The starting design is a 116-residue nanobody modelled against a host attachment protein from Ferrimonas, lying across a strand and the neighbouring helices of the target.

Target sequence: MPDTWVLVADSCHARFFTNEQASGPIVEQYALTNPSGRLHRGDIVSDRQGHNRKGDMGHEAKAQQEGISRFASSVCETLEQARNEGELGKLYVVAPPQFLGELRKHQSTPLQKHVAQELGKNLATSDVDTIRDALPNRL

Starting nanobody: EVQLVESGGGQVETGGSLRLSCQASGSTSRIFQYAWFRQRPGKEREFVATIVVRYDAKTYGSSVKGRFTISRDNAKSTVYLQMNSLKPEDTAVYYCYASTRYSDSWGQGTQVTVSS

A model of the two together, with the target as the first chain:
Amino acid sequence: MPDTWVLVADSCHARFFTNEQASGPIVEQYALTNPSGRLHRGDIVSDRQGHNRKGDMGHEAKAQQEGISRFASSVCETLEQARNEGELGKLYVVAPPQFLGELRKHQSTPLQKHVAQELGKNLATSDVDTIRDALPNRL
Amino acid sequence: EVQLVESGGGQVETGGSLRLSCQASGSTSRIFQYAWFRQRPGKEREFVATIVVRYDAKTYGSSVKGRFTISRDNAKSTVYLQMNSLKPEDTAVYYCYASTRYSDSWGQGTQVTVSS
Repeated sequence: MPDTWVLVADSCHARFFTNEQASGPIVEQYALTNPSGRLHRGDIVSDRQGHNRKGDMGHEAKAQQEGISRFASSVCETLEQARNEGELGKLYVVAPPQFLGELRKHQSTPLQKHVAQELGKNLATSDVDTIRDALPNRL
Repeated sequence: EVQLVESGGGQVETGGSLRLSCQASGSTSRIFQYAWFRQRPGKEREFVATIVVRYDAKTYGSSVKGRFTISRDNAKSTVYLQMNSLKPEDTAVYYCYASTRYSDSWGQGTQVTVSS
């Protein structure tokens, strides 16, 4: 049987874990980084001080959002390929609610059927024990 | 501890093709993802393409999809960008990128110039 997977992500990082035994540990197998998000945030430093005009998002905010959407697409494409190879069992997704929404936009119907549970938390930079403790005892 | 060196840039006419290469060295077994970015004159560095080492999953920027192809040769630790149907708007410095779990590396860039 294919392993259970746990995706822990935010708009900047995605970490992929597997779980062999339902009550057992998770093991980090893979990670992706959103390079576009880091570059754009660094380049817009002067505007984050609250100088946004009312109702004007600016080109930098739109570019950042496009980078986040593209990152979510990359994460989902990785999961799609794992599914196509028969390596994806149940999938738990841990991400902030906004990024969960981005992930759902890029999930195919077959991939969505693998999702056992979503947790609206940002644990992308947390250690493995913290992540495991946030998950159900039995995966 | 990963070093990246791009090559293959140069000048080409509109409609032409170029193939960029990026040679990775150092702790290359720790790399999970390669990407290409470019910086057009007077513009921010922008995403072009990425390849995830596991499964060779590929994603492209909208302005290059259908014209550019990212690929990789694991035995040589090399990633490629095949650029077809080039336009003057593709003129830029192209950068190779690689990431591990907690760090990322950038190449120094290679110039691509597309003449009218």

Residues are numbered sequentially along each chain, not by an antibody scheme. The nanobody's CDR1 rests on the target strand at Y30 to T33, while CDR2 follows the helix from R70 to E85 and reaches E87. Its framework covers target P35, L39 and R70, and CDR3 meets E28, P35 and R38. All structures and binding effects here are calculated, and only experiments could confirm them.

Y55Q, in CDR2, is predicted to weaken binding greatly. The tyrosine lies against target T78, Q81, A82, E85 and E87 and hydrogen-bonds to E87, whereas the mutant cannot be placed reliably. Glutamine can donate a hydrogen bond but probably cannot replace a broad ring on this helix.

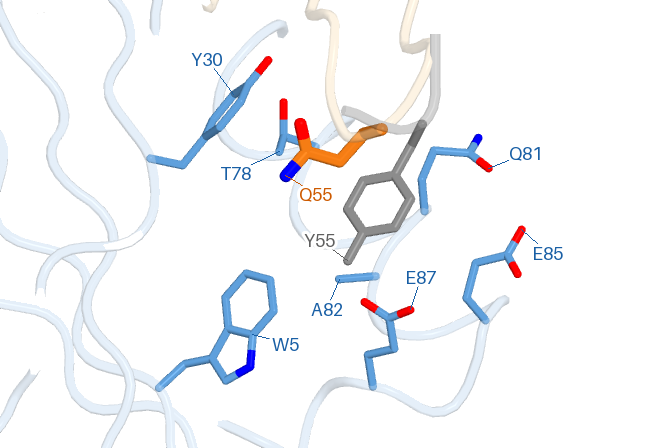
Y55Q overlaid on the earlier pose near target T78, Q81, A82, E85 and E87, with the old side chain gray, the new one orange and target residues blue. Only one of the repeated predictions is pictured each time, with dashes for its possible hydrogen bonds; the text goes by what most predictions agree on, which may be fewer bonds.

The double mutant T59S and Y102Q comes out far behind in the prediction. Binder T59 touches target R70 and hydrogen-bonds to S74, while Y102 in CDR3 has no lasting contact. The mutant's placement is uncertain. Serine keeps the hydroxyl but lacks a methyl that may help packing, though the two edits cannot be separated.

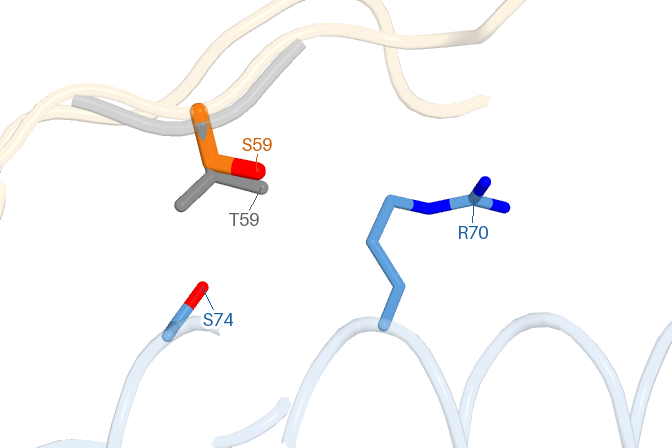
T59S overlaid on the earlier pose, with target R70 and S74.

Y102R leaves predicted binding about unchanged. Neither side chain holds a steady contact with the target, which suggests that this position contributes little in the starting loop.

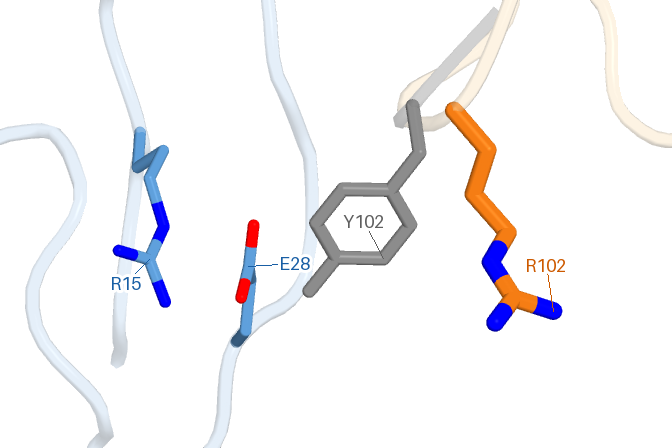
Y102R with target R15 and E28.

F32I, in CDR1, is far inferior by the score. The phenylalanine rests on target Y30 and A31, and with isoleucine the model finds no dependable arrangement. Both are hydrophobic, so that property alone seems insufficient against this strand.

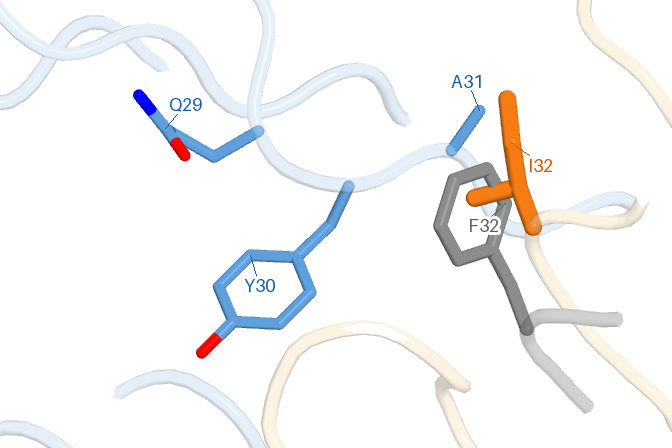
F32I with target Q29, Y30 and A31.

R54K makes little difference to expected affinity. Lysine keeps the CDR2 arginine's contact with target Y30 but loses its salt bridge to E87. That bridge appears dispensable, at least while the positive charge and the packing remain.

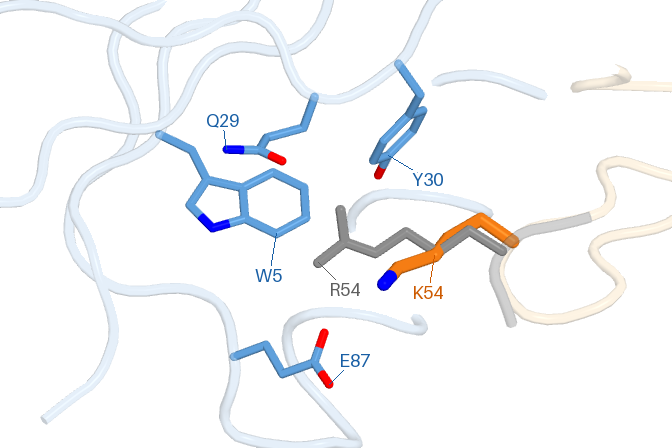
R54K with target Y30 and E87.

The CDR3 mutant R101H is predicted to bind much worse. Arginine lies against target E28, and the histidine version has no trustworthy placement. A rigid ring may fit poorly where a flexible chain can adjust, but the contacts do not establish this.

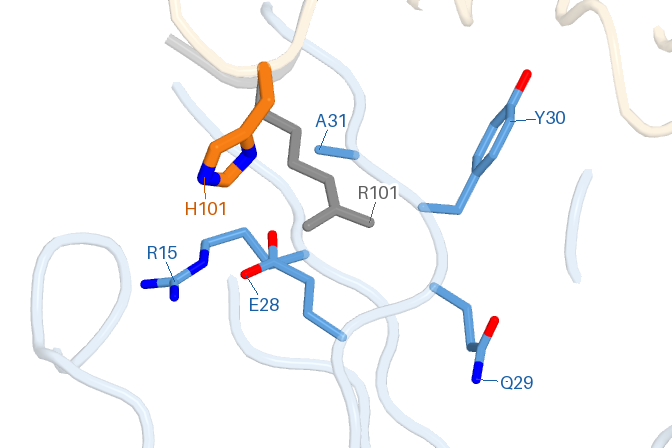
R101H overlaid on the earlier pose, with target R15, E28 and A31.

F32L is expected to reduce affinity. As with isoleucine, the ring that meets target Y30 and A31 is gone and the binding geometry becomes uncertain. A bulky aliphatic side chain seems a poor substitute, wherever it branches.

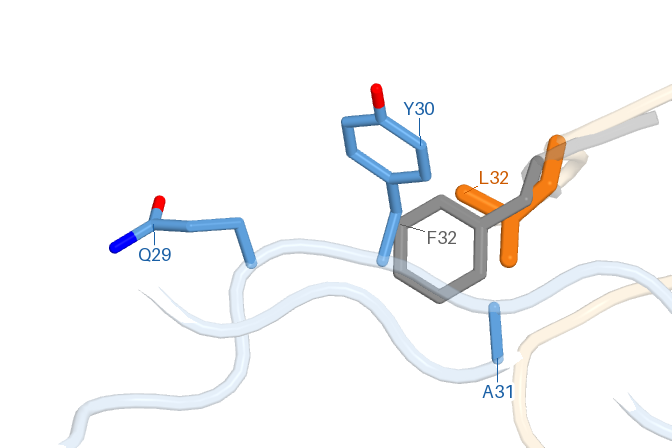
F32L with target Q29, Y30 and A31.

A57V, in CDR2, is predicted to strengthen binding greatly. Both alanine and valine touch target E77, and binder R101 gains a contact with target R15. Valine's two extra methyl groups plausibly fill space against the helix, since even a glutamate offers a nonpolar stem to rest on. This mutant becomes the working design.

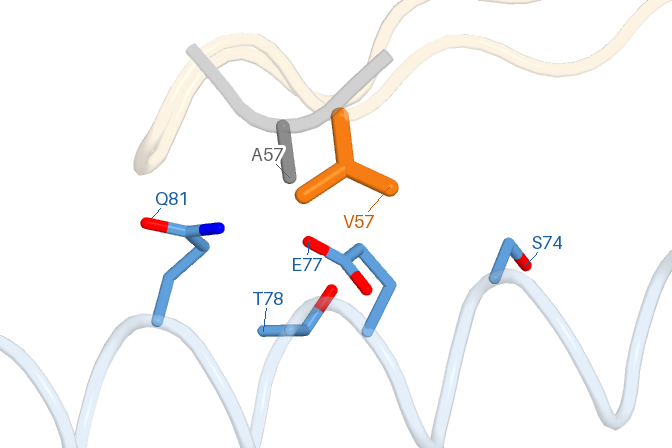
A57V with target S74, E77, T78 and Q81.

Together, F32A and D104E score about level with the working design. Alanine only grazes target A31 and L32, giving up the ring's packing on Y30 and A31. In CDR3, glutamate preserves the aspartate's contact and salt bridge with target R38. The ring at 32 may therefore be unnecessary, although one edit could be offsetting the other. Neither is kept.

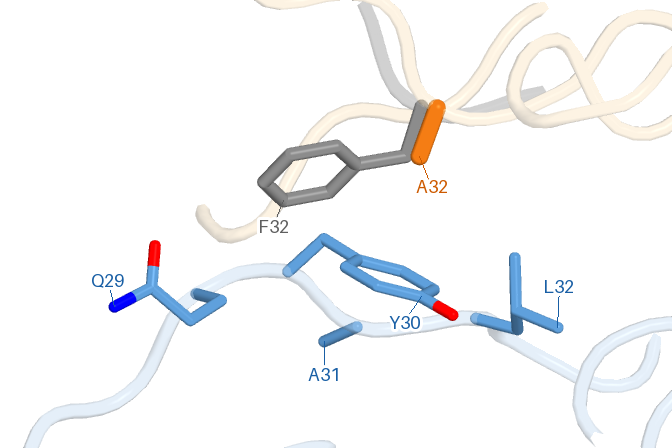
F32A with target Y30, A31 and L32.

S99L, in CDR3, comes out behind in the prediction. Serine just brushes target T33, whereas leucine sits against target L32 and T33. However, binder F47 loses its contact with target R70, and binder R101 parts from target R15. The added bulk may shift the nanobody, so more local contact need not mean a better overall fit.

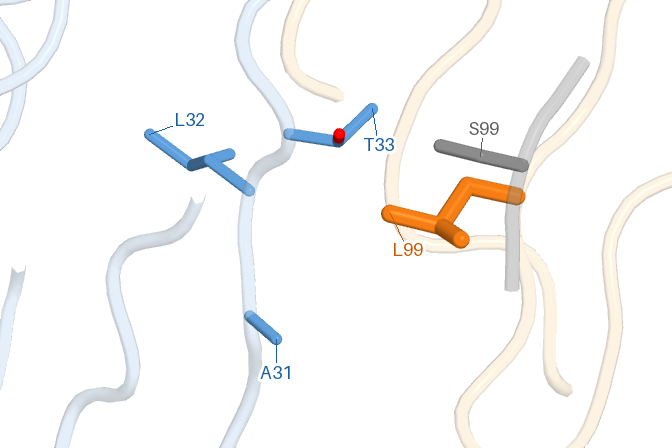
S99L with target A31, L32 and T33.

F32I combined with D104N is inferior by the score. Isoleucine makes only glancing contact with target A31 and L32, and neutral asparagine loses the salt bridge to R38. Binder Q33 also leaves target L32, and binder R101 leaves target R15 and E28. Either edit could be responsible, and F32I is already unfavourable alone in the starting design.

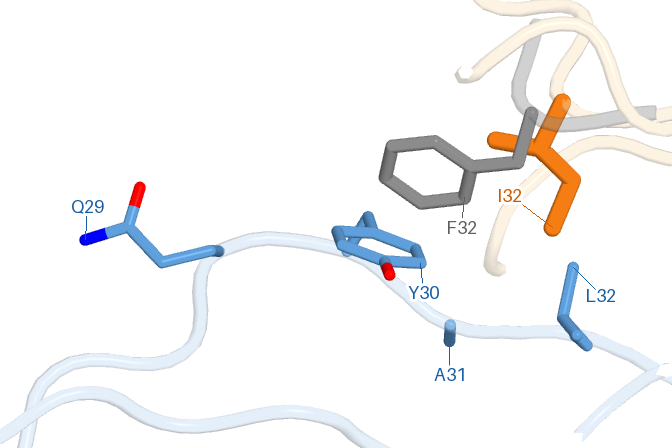
F32I with target Y30, A31 and L32.

R101G is expected to enhance affinity. In the working design the arginine forms a salt bridge with target E28 but also presses against the like-charged R15. Glycine only skims target H13, A31, L32 and T33, while binder Y102 now hydrogen-bonds to target R15 and E28 and rests on A31. Removing the side chain probably eases repulsion and lets the loop bring its tyrosine in, room that histidine would not provide. The edit joins A57V in the working design.

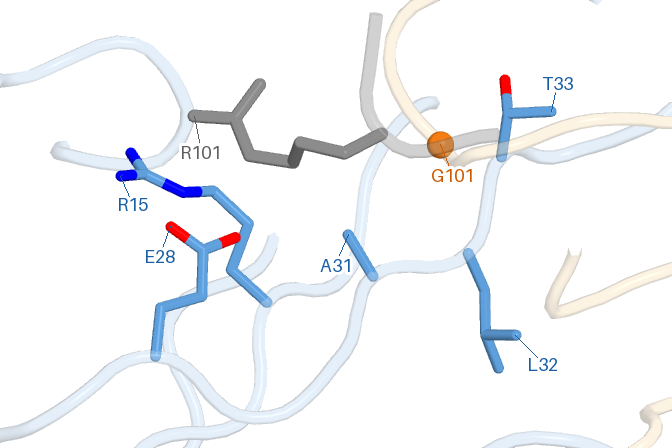
R101G with target R15, E28, A31, L32 and T33.

With S99T, the nanobody is predicted to bind far worse. Threonine, like serine, scarcely reaches target T33, and binder Y97 gains contact with target R38. These contacts do not explain the drop. Taken with S99L, it suggests little tolerance for anything larger than serine.

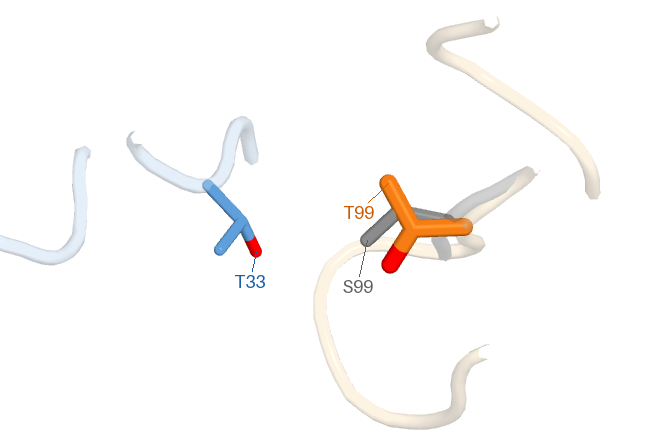
S99T with target T33.

The pair F32T and Y97W is superior by the score. Threonine trades the phenylalanine's contact with target Y30 for a hydrogen bond to the backbone of A31. In CDR3, tyrosine only grazes target T33 and R38, whereas tryptophan lies against P35 and R38. A small hydroxyl side chain suits an exposed strand backbone, and a wide ring suits proline and arginine, but the gain cannot be assigned to either edit. Both enter the working design.

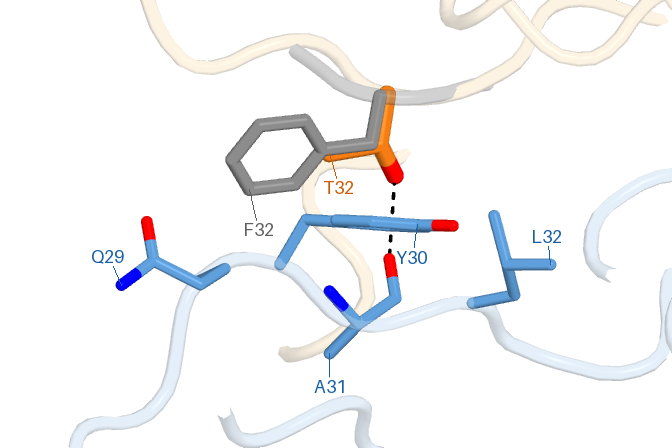
F32T with target Y30, A31 and L32.

V57S is predicted to weaken binding. Valine touches target E77 and T78, while serine reaches only E77. Since valine also outperforms alanine, this spot on the helix appears to reward nonpolar volume.

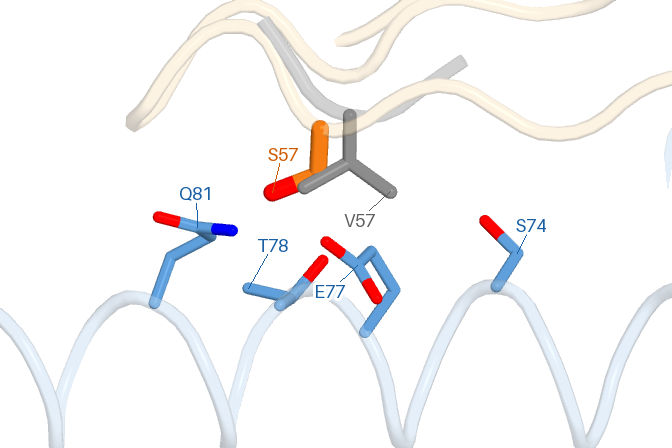
V57S with target E77 and T78.

Y102T with D104E is expected to reduce affinity. Threonine loses the tyrosine's hydrogen bonds to target R15 and E28 and its packing on E28 and A31, while glutamate retains the salt bridge to R38. The tyrosine is the likelier cause, though it is not tested alone here. A position that seemed idle at the start apparently matters once its neighbour is glycine.

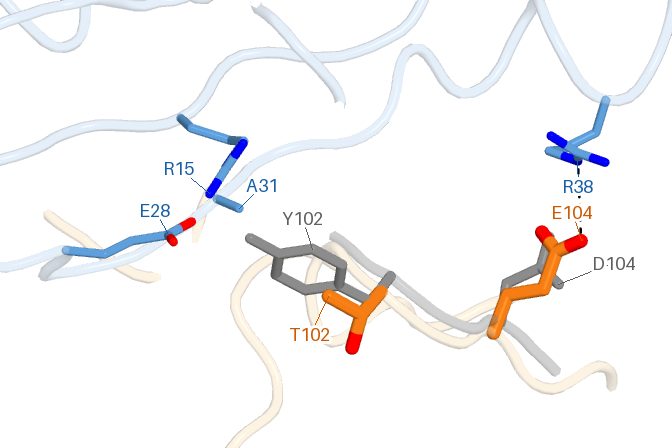
Y102T and D104E with target R15, E28, A31 and R38.

Y55D comes out behind in the prediction. Aspartate hydrogen-bonds to target T78 and touches Q81, but gives up A82, E85 and the hydrogen bond to E87. Binder W97 gains contact with target T33, while binder G101 loses its backbone hydrogen bond to that residue. As with glutamine, the missing ring is a likely cause, and a negative charge near two target glutamates may add to the cost.

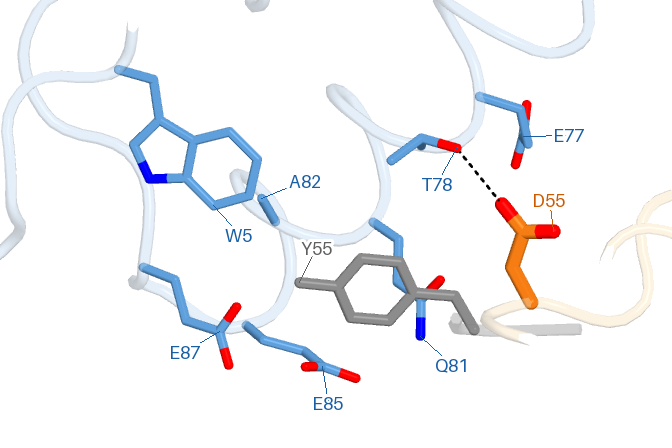
Y55D with target T78, Q81, A82, E85 and E87.

The best design overall carries F32T, A57V, Y97W and R101G. It is predicted to bind far better than the start, with a confidently modelled interface.

Final nanobody: EVQLVESGGGQVETGGSLRLSCQASGSTSRITQYAWFRQRPGKEREFVATIVVRYDVKTYGSSVKGRFTISRDNAKSTVYLQMNSLKPEDTAVYYCWASTGYSDSWGQGTQVTVSS

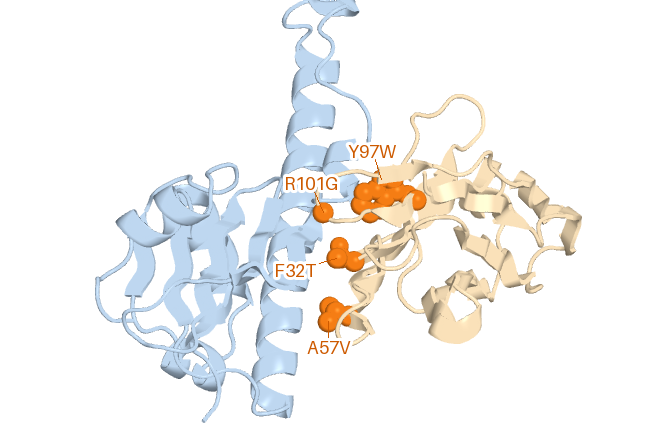
The whole final complex, with the target pale blue, the binder pale orange and the side chains that differ from the start as orange spheres.

Along the target's R70 to E85 helix, the predictions favor a tyrosine at binder position 55 that also reaches E87, and a compact hydrophobic valine at 57. Binder T59 is worth retaining against R70 and S74, though its evidence comes from a double mutant. Position 54 accepts arginine or lysine over target Y30.

On the target's strands, they favor glycine at binder 101 with tyrosine at 102 to engage R15 and E28. Around target P35 and R38, they favor an acid at binder 104 and tryptophan at 97, the latter only as tested together with threonine at 32, which bonds to the backbone of target A31. Binder Q33, F37, R45, F47, V52 and W106 also contribute contacts but are untested.

The substitutions to avoid, by these predictions, are glutamine or aspartate at binder 55, serine at 57, isoleucine or leucine at 32, histidine at 101, threonine or leucine at 99, and probably a short side chain at 102 once 101 is glycine.